Ranking minibinder variants against a TfoX N-terminal domain protein

The target is a TfoX N-terminal domain-containing protein from Reichenbachiella.

Target sequence: MAYDQHLADRIAQELQAQGINAEAKRLMGGLCFVLNEKMCVGTSIDKASNKPKLIARIGARAVDTALADKNCLPFQPAGRVMRDFISVLDEGIDSDEGLSHWIRLSVDFNHKLDEKKT

Starting binder: HINYAKLGVAELLAEMEKEDKGFFSGQLDEIKRIAEKYKDNKDLQKLIADALTEILTAFEKAPEGDDDGEMNWFLDAEEKFEKIFDAAEALQ

Backbone model:
């Protein structure tokens, strides 16, 4: 698996626009952005479409809502569904508004997880 | 329960492919190539074996349904693979 550098740049720019300083790390053949020592959002190439996709940690409640969207799929990298995570196909992140939506949800959930540490 | 510390690199790679379900197949293919190319380098063979042992042991102990634990496991595995690749590059 690989990732599209253009989408990775869009994600990084959106995080920066939100005042978020995240560390980019390679993960699962793609790229992930780590915030507060937890994966927040990432990207890889979808093998079926050969187009970029977003991987977003938004929490199980938001995942349940998001799965009604035709552009969203469960995230199961090791054959087990990871409950907090959603895969968003290219059509769901094609617009800057679509990308910004998923990134905001991811950042908000990351902050909730970080608040539990206190 | 498998005692991964008793396995050689080839056996450890086979166990990784069994648990991986294709997720690390690109990295595992490259590690196979590295392990064969430098089969007489005992330090590199040990680095590979230790990394794979740690990954498999941690995966076995990861609590099911713990997304943090599972994600940390993937991040730790990627880091160990990078160390193997760096070590092999230094030998070229």
């Amino acid at each position: 698996m690989a990732y599209d550098q253009h989408l990775a740049d869009r994600i990084a720019q959106e995080l920066q626009a939100q005042g978020i300083n995240a560390e980019a790390k390679r993960l699962m053949g793609g790229l992930c952005f780590v915030l507060n020592e937890k994966m927040c959002v990432g990207t890889s190439i979808d093998k079926a479409s050969n187009k970029p996709k977003l991987i977003a940690r938004i929490g199980a409640r938001a995942v349940d809502t998001a799965l009604a969207d035709k552009n969203c799929l469960p995230f199961q990298p090791a054959g087990r569904v990871m409950r907090d995570f959603i895969s968003v196909l290219d059509e769901g992140i094609d617009s800057d508004e679509g990308l910004s939506h998923w990134i905001r949800l991811s950042v908000d959930f990351n902050h909730k997880l970080d608040e539990k540490k206190t | 329960h498998i005692n991964y510390a008793k396995l050689g690199v080839a056996e450890l790679l086979a166990e990784m492919e069994k648990e991986d379900k294709g997720f690390f197949s690109g990295q595992l293919d490259e590690i196979k190539r590295i392990a064969e190319k430098y089969k007489d380098n005992k330090d590199l063979q040990k680095l590979i074996a230790d990394a794979l042992t740690e990954i498999l042991t941690a995966f076995e102990k990861a609590p099911e349904g713990d997304d943090d634990g599972e994600m940390n496991w993937f991040l730790d595995a990627e880091e160990k693979f990078e160390k193997i690749f760096d070590a092999a590059e230094a030998l070229q």

Every structure and binding outcome here is predicted by computation, and none has been measured.

1. What does D68Y/F74W do to the starting binder? Prediction: The mutant underperforms in silico. In the parent's fourth helix, Asp68 forms salt bridges with target Lys38 and Arg57, while Phe74 rests against target Leu27, Met28 and Pro77. The substitutions remove a charge and add bulk, but the mutant cannot be placed reliably, and neither can be blamed alone.

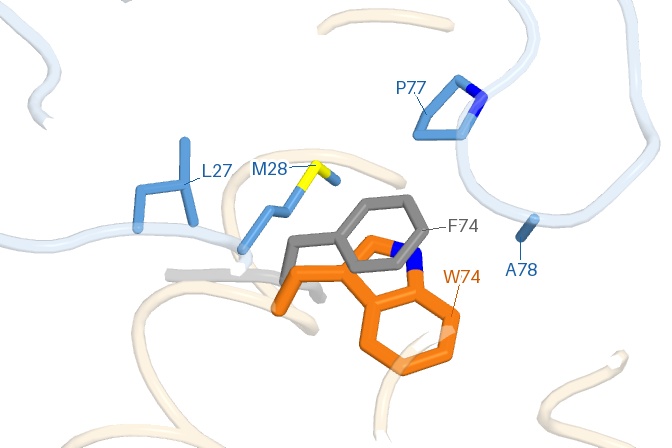
F74W, with the old side chain gray, the new one orange, and target Leu27, Met28, Pro77 and Ala78 blue. Only one of the repeated predictions is pictured each time, with dashes for its possible hydrogen bonds; the text counts only contacts that most of the models share.

2. How does D68S fare on its own? Prediction: The calculation disfavors it. Serine is too short and neutral to reproduce the salt bridges to target Lys38 and Arg57, but with no dependable model of the complex, the cause stays open.

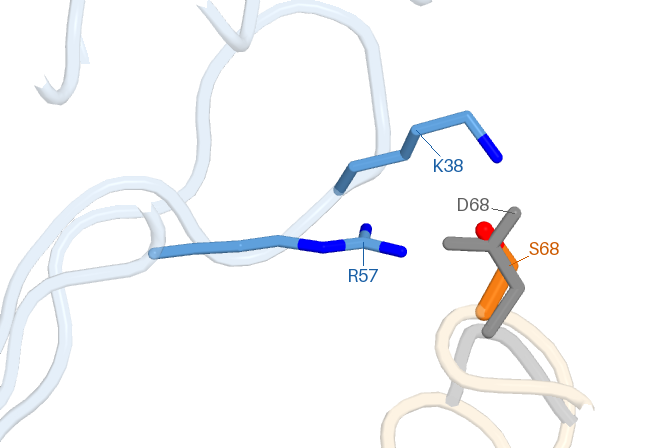
D68S laid onto the parent's pose, beside target Lys38 and Arg57.

3. What about E78M, further along helix 4? Prediction: It underperforms the parent. Binder Glu78 lies against target Arg26 and Leu27 and hydrogen-bonds to the Met28 backbone. Methionine gives up the polar end, which may matter, though its position is uncertain.

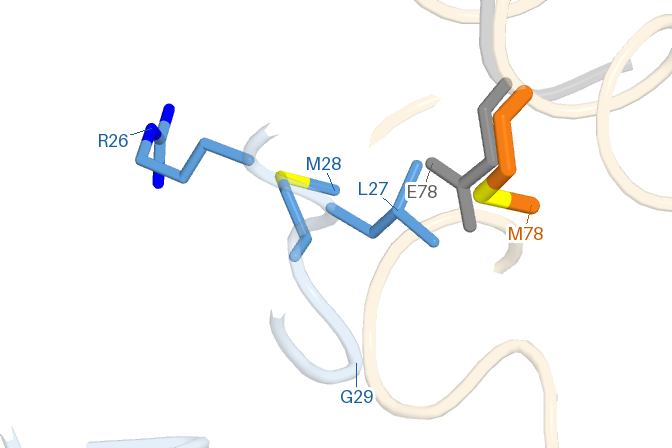
E78M beside target Arg26, Leu27, Met28 and Gly29.

4. What happens with D67G/E82N? Prediction: The pair is disfavored. Binder Asp67 contacts target Met82, Asp84 and Phe85 and hydrogen-bonds to the backbone of Arg83 and Asp84, whereas binder Glu82 only grazes target Arg26. Glycine removes a well-connected side chain and could loosen the helix, but it is not tested alone, and no trustworthy complex emerges.

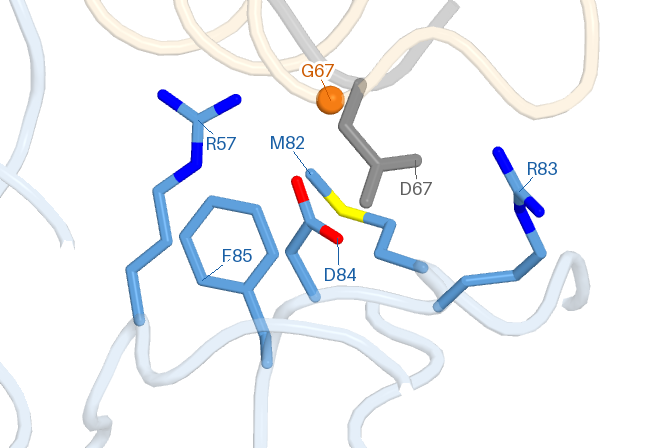
D67G beside target Met82, Arg83, Asp84 and Phe85.

5. How does the binder respond to E78P? Prediction: This mutant underperforms in silico. Proline cannot mimic glutamate's hydrogen bond to the target Met28 backbone, and it tends to disrupt helices. Either could contribute, but the binding geometry is unresolved.

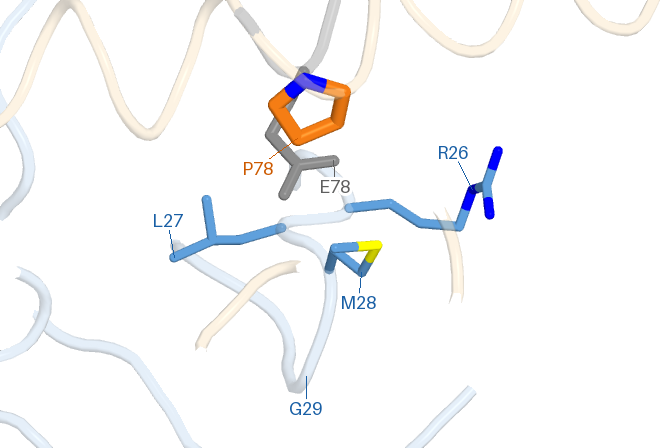
E78P beside target Arg26, Leu27, Met28 and Gly29.

6. Where does D68A land? Prediction: It comes out about level with the parent, which is retained. Alanine cannot form salt bridges with target Lys38 and Arg57 either, so their loss alone does not explain the serine result. This complex is also too uncertain to interpret further.

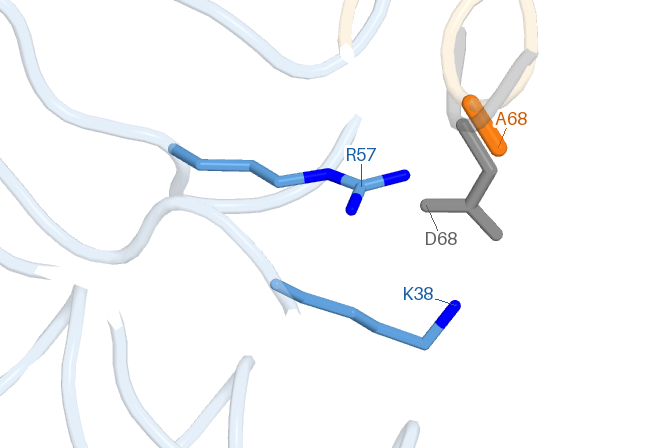
D68A laid onto the parent's pose, beside target Lys38 and Arg57.

7. What comes of K21S/F74L? Prediction: The calculation favors it, and it becomes the parent. In a binder loop, Lys21 merely brushes target Gly79, but Ser21 hydrogen-bonds to the target Gln76 backbone and pairs backbone to backbone with Pro77. Binder Leu74 keeps phenylalanine's contact with target Pro77 while losing Leu27 and Met28. The loop bonds may drive the gain, though the two substitutions are not separated.

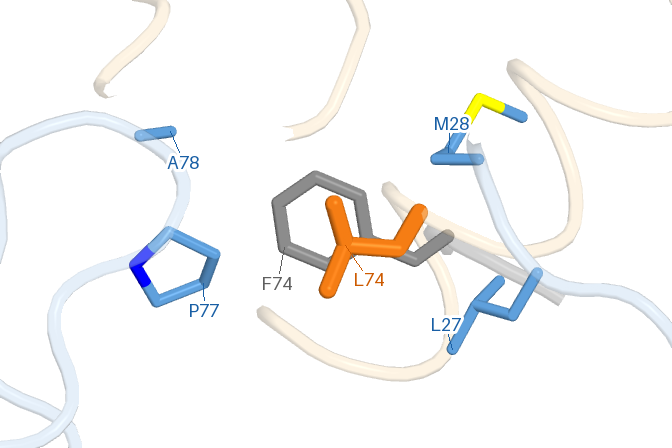
F74L beside target Leu27, Met28, Pro77 and Ala78.

8. What does D20Y do in the same loop? Prediction: It underperforms the new parent. Binder Asp20 skims target Pro77, and Tyr20 finds no lasting partner. Binder Phe23 and Leu74 pick up target Ala78 and Met28, respectively, but Phe23 leaves target Leu27 and binder Ser21 loses both hydrogen bonds, suggesting a costly shift of the loop.

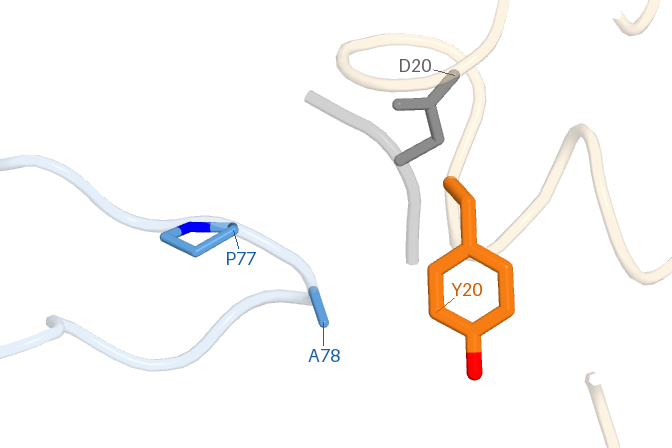
D20Y near target Pro77 and Ala78.

9. How does E78T compare? Prediction: It outperforms the parent in silico and is carried forward. Here binder Glu78 engages only target Met28. Threonine preserves that contact and the hydrogen bond to its backbone, and adds target Arg26 and Leu27. A compact polar residue seems to suit this strand, even though binder Ser21 loses its backbone bond to target Pro77.

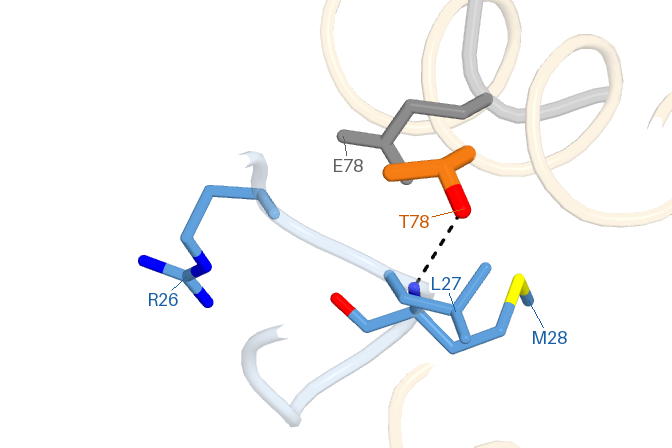
E78T beside target Arg26, Leu27 and Met28.

10. What is the effect of L75K? Prediction: The ranking hardly moves, and the parent stays. Binder Leu75 sits against target Leu27, which lysine scarcely reaches, so this hydrophobic contact appears to contribute little.

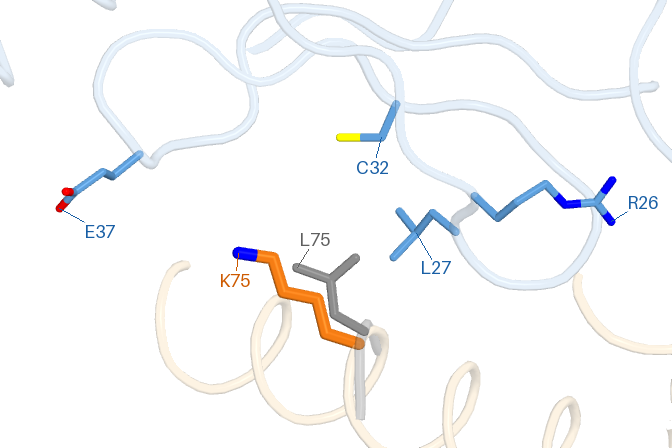
L75K near target Arg26, Leu27, Cys32 and Glu37.

11. And D20I/Q27M? Prediction: It roughly ties with the parent and is not kept. Binder Ile20 trades a faint touch on target Pro77 for contact with Ala78, and binder Met27 meets target Met28 as glutamine does. Binder Ser21 loses its bond to target Gln76, perhaps offsetting the added packing.

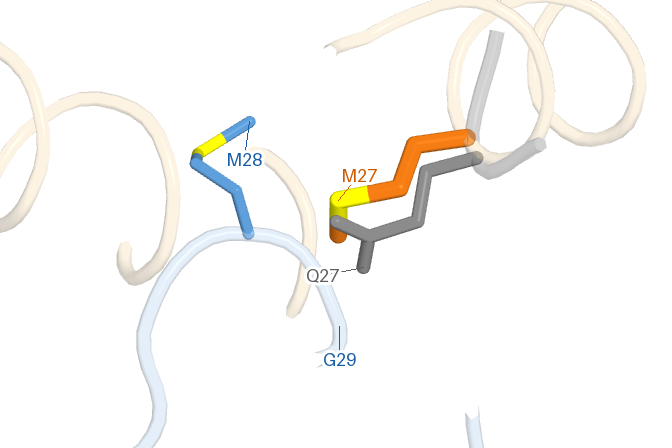
Q27M beside target Met28 and Gly29.

12. How does S25G play out in helix 2? Prediction: The calculation has no real preference, so serine stays. Neither residue holds a consistent target contact, which fits the neutral result.

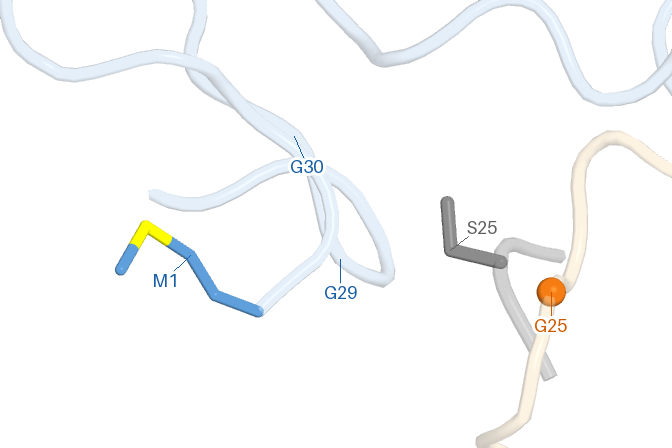
S25G near target Met1, Gly29 and Gly30.

13. What if S25D puts a charge there? Prediction: The mutant is on a par with the parent and is set aside. Binder Asp25 makes only glancing contact with target Lys47, and the opposite charges form no salt bridge.

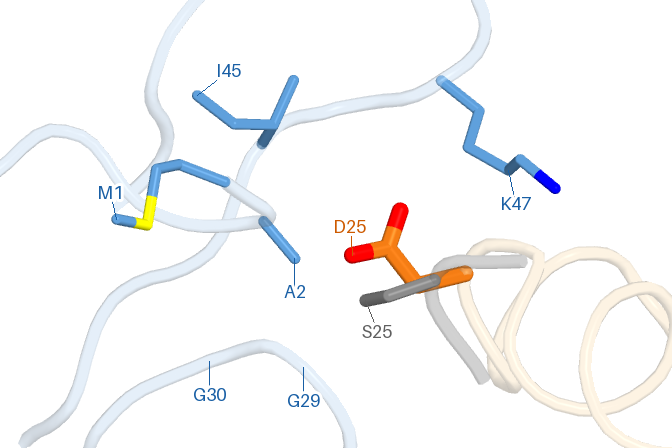
S25D near target Met1, Gly29, Ile45 and Lys47.

14. What follows from T78I? Prediction: It is strongly disfavored by the calculation. Isoleucine is branched like threonine but is larger and lacks the hydroxyl. Losing the hydrogen bond to the target Met28 backbone is a plausible cause, although there is no reliable complex to confirm it.

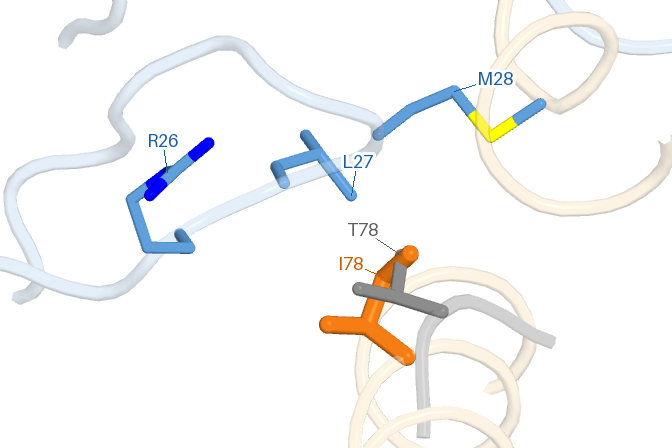
T78I beside target Arg26, Leu27 and Met28.

15. How about T78W? Prediction: Tryptophan underperforms threonine in silico. It still covers target Arg26, Leu27 and Met28, but its hydrogen bond goes to the backbone of Arg26 instead of Met28. Binder Glu70 loses its salt bridge to target Arg80, and binder Met71 loses target Leu27, so the large ring may displace helix 4.

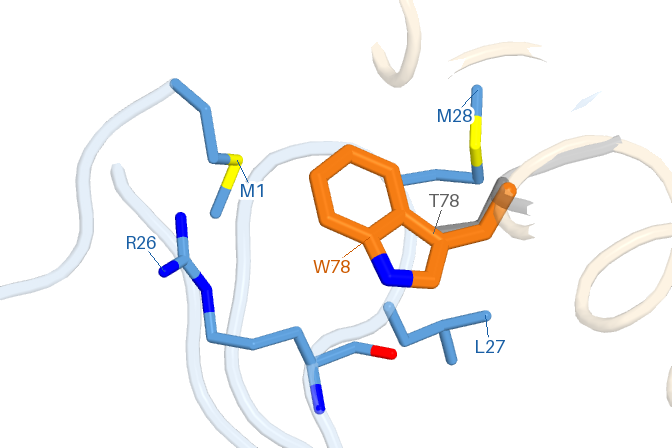
T78W beside target Arg26, Leu27 and Met28.

16. What does E19I do in helix 1? Prediction: It outperforms the parent by a wide margin and replaces it. Binder Glu19 shares a backbone hydrogen bond with target Gly79, whereas Ile19 only brushes target Pro77, Ala78 and Gly79. Binder Ser21, however, regains its backbone pairing with target Pro77. The loop may be better seated, but the contacts do not explain the size of the gain.

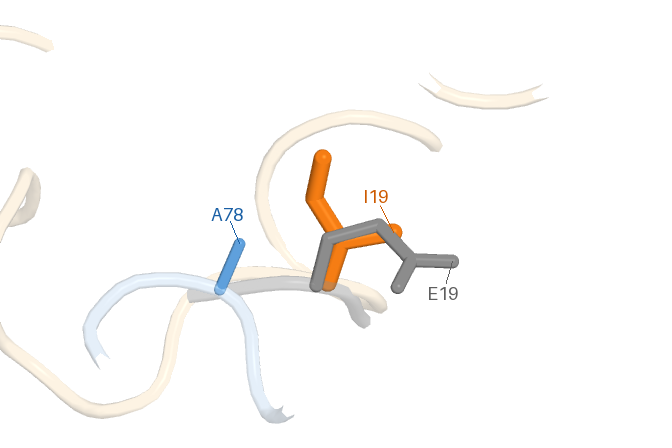
E19I near target Ala78.

17. Where does S21M/F59I rank? Prediction: The calculation disfavors it. Binder Met21 loses all of serine's hydrogen bonds to target Gln76 and Pro77. In helix 3, Ile59 keeps a backbone bond to target Arg80 but loses phenylalanine's packing against Ala78 and Arg80. Binder Ile19 gains target Ala78, while binder Ser25 leaves target Lys47. Either substitution could account for the decline.

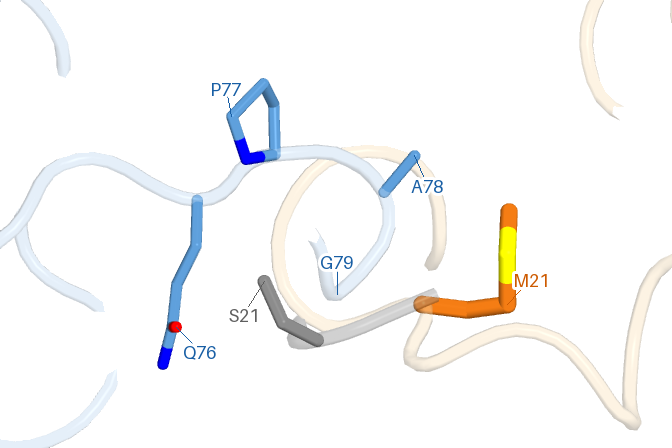
S21M near target Gln76, Pro77, Ala78 and Gly79.

18. What happens with F24M? Prediction: It is essentially a draw, and the parent stands. Methionine retains contact with target Met28 but not Ala78, and a backbone bond to target Arg80 passes from binder Phe59 to Ala62. An aromatic ring seems optional here.

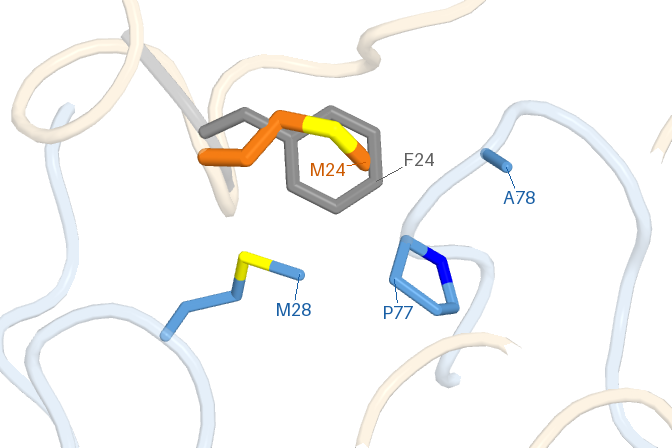
F24M beside target Met28, Pro77 and Ala78.

19. How does F23W/L75N fare? Prediction: The mutant underperforms in silico. Binder Trp23 keeps phenylalanine's partners, target Leu27, Met28, Ile55, Phe75 and Pro77, and adds Ser44, while binder Gln27 gains target Gly29. Binder Asn75, though, trades leucine's packing on target Leu27 for faint contact with Lys25 and Leu27, and binder Thr78 and Glu82 stop packing against target Arg26. Helix 4 may be loosened by either substitution.

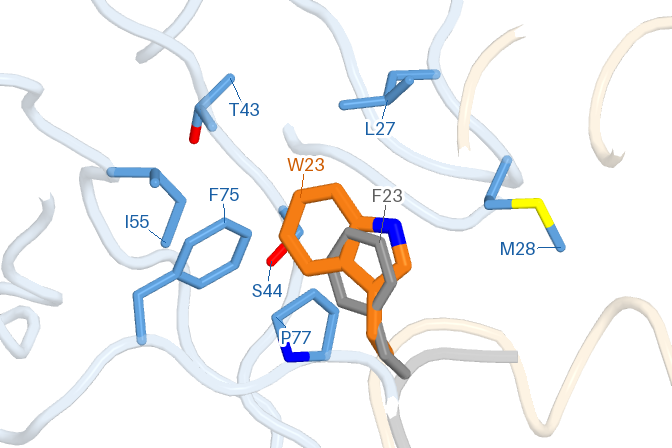
F23W among target Leu27, Met28, Ser44, Ile55, Phe75 and Pro77.

The best design overall carries E19I/K21S/F74L/E78T. It far outperforms the starting binder in silico, and its interface is predicted with confidence.

Final sequence: HINYAKLGVAELLAEMEKIDSGFFSGQLDEIKRIAEKYKDNKDLQKLIADALTEILTAFEKAPEGDDDGEMNWLLDATEKFEKIFDAAEALQ

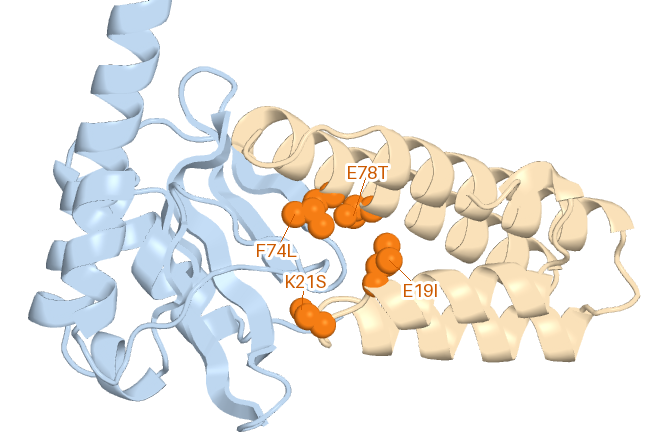
The final complex, with the target pale blue, the binder pale orange, and side chains that differ from the start as orange spheres.

What does this target want from a binder? The predictions favor hydrophobic packing flanked by small polar side chains that reach the target's backbone. Binder Phe23 covers the patch formed by target Leu27, Met28, Ile55, Phe75 and Pro77, and binder Met71 meets target Leu27, Met39, Met82 and Phe85. Binder Leu74 rests on target Pro77, and binder Phe59 on target Ala78 and Arg80.

Among the polar anchors, the clearest preference is for threonine at binder position 78, bonded to the target Met28 backbone. The favored designs also have Ser21 bonded to the target loop at Gln76, and in the best one at Pro77 too. Isoleucine is strongly preferred to glutamate at binder position 19, despite little direct contact. Acidic binder residues 68, 70 and 82 face the target's Lys38 and Arg57, Arg80, and Arg26, respectively, although alanine is tolerated at 68. Binder Asp67 holds the backbone of target Arg83 and Asp84.

Binder positions 24, 25 and 75 show some latitude. The calculations argue against nonpolar or bulky residues at 78, tyrosine at 20, serine at 68, and the tested pairs that remove Ser21 and Phe59, remove Asp67, or place tryptophan at 23 or 74.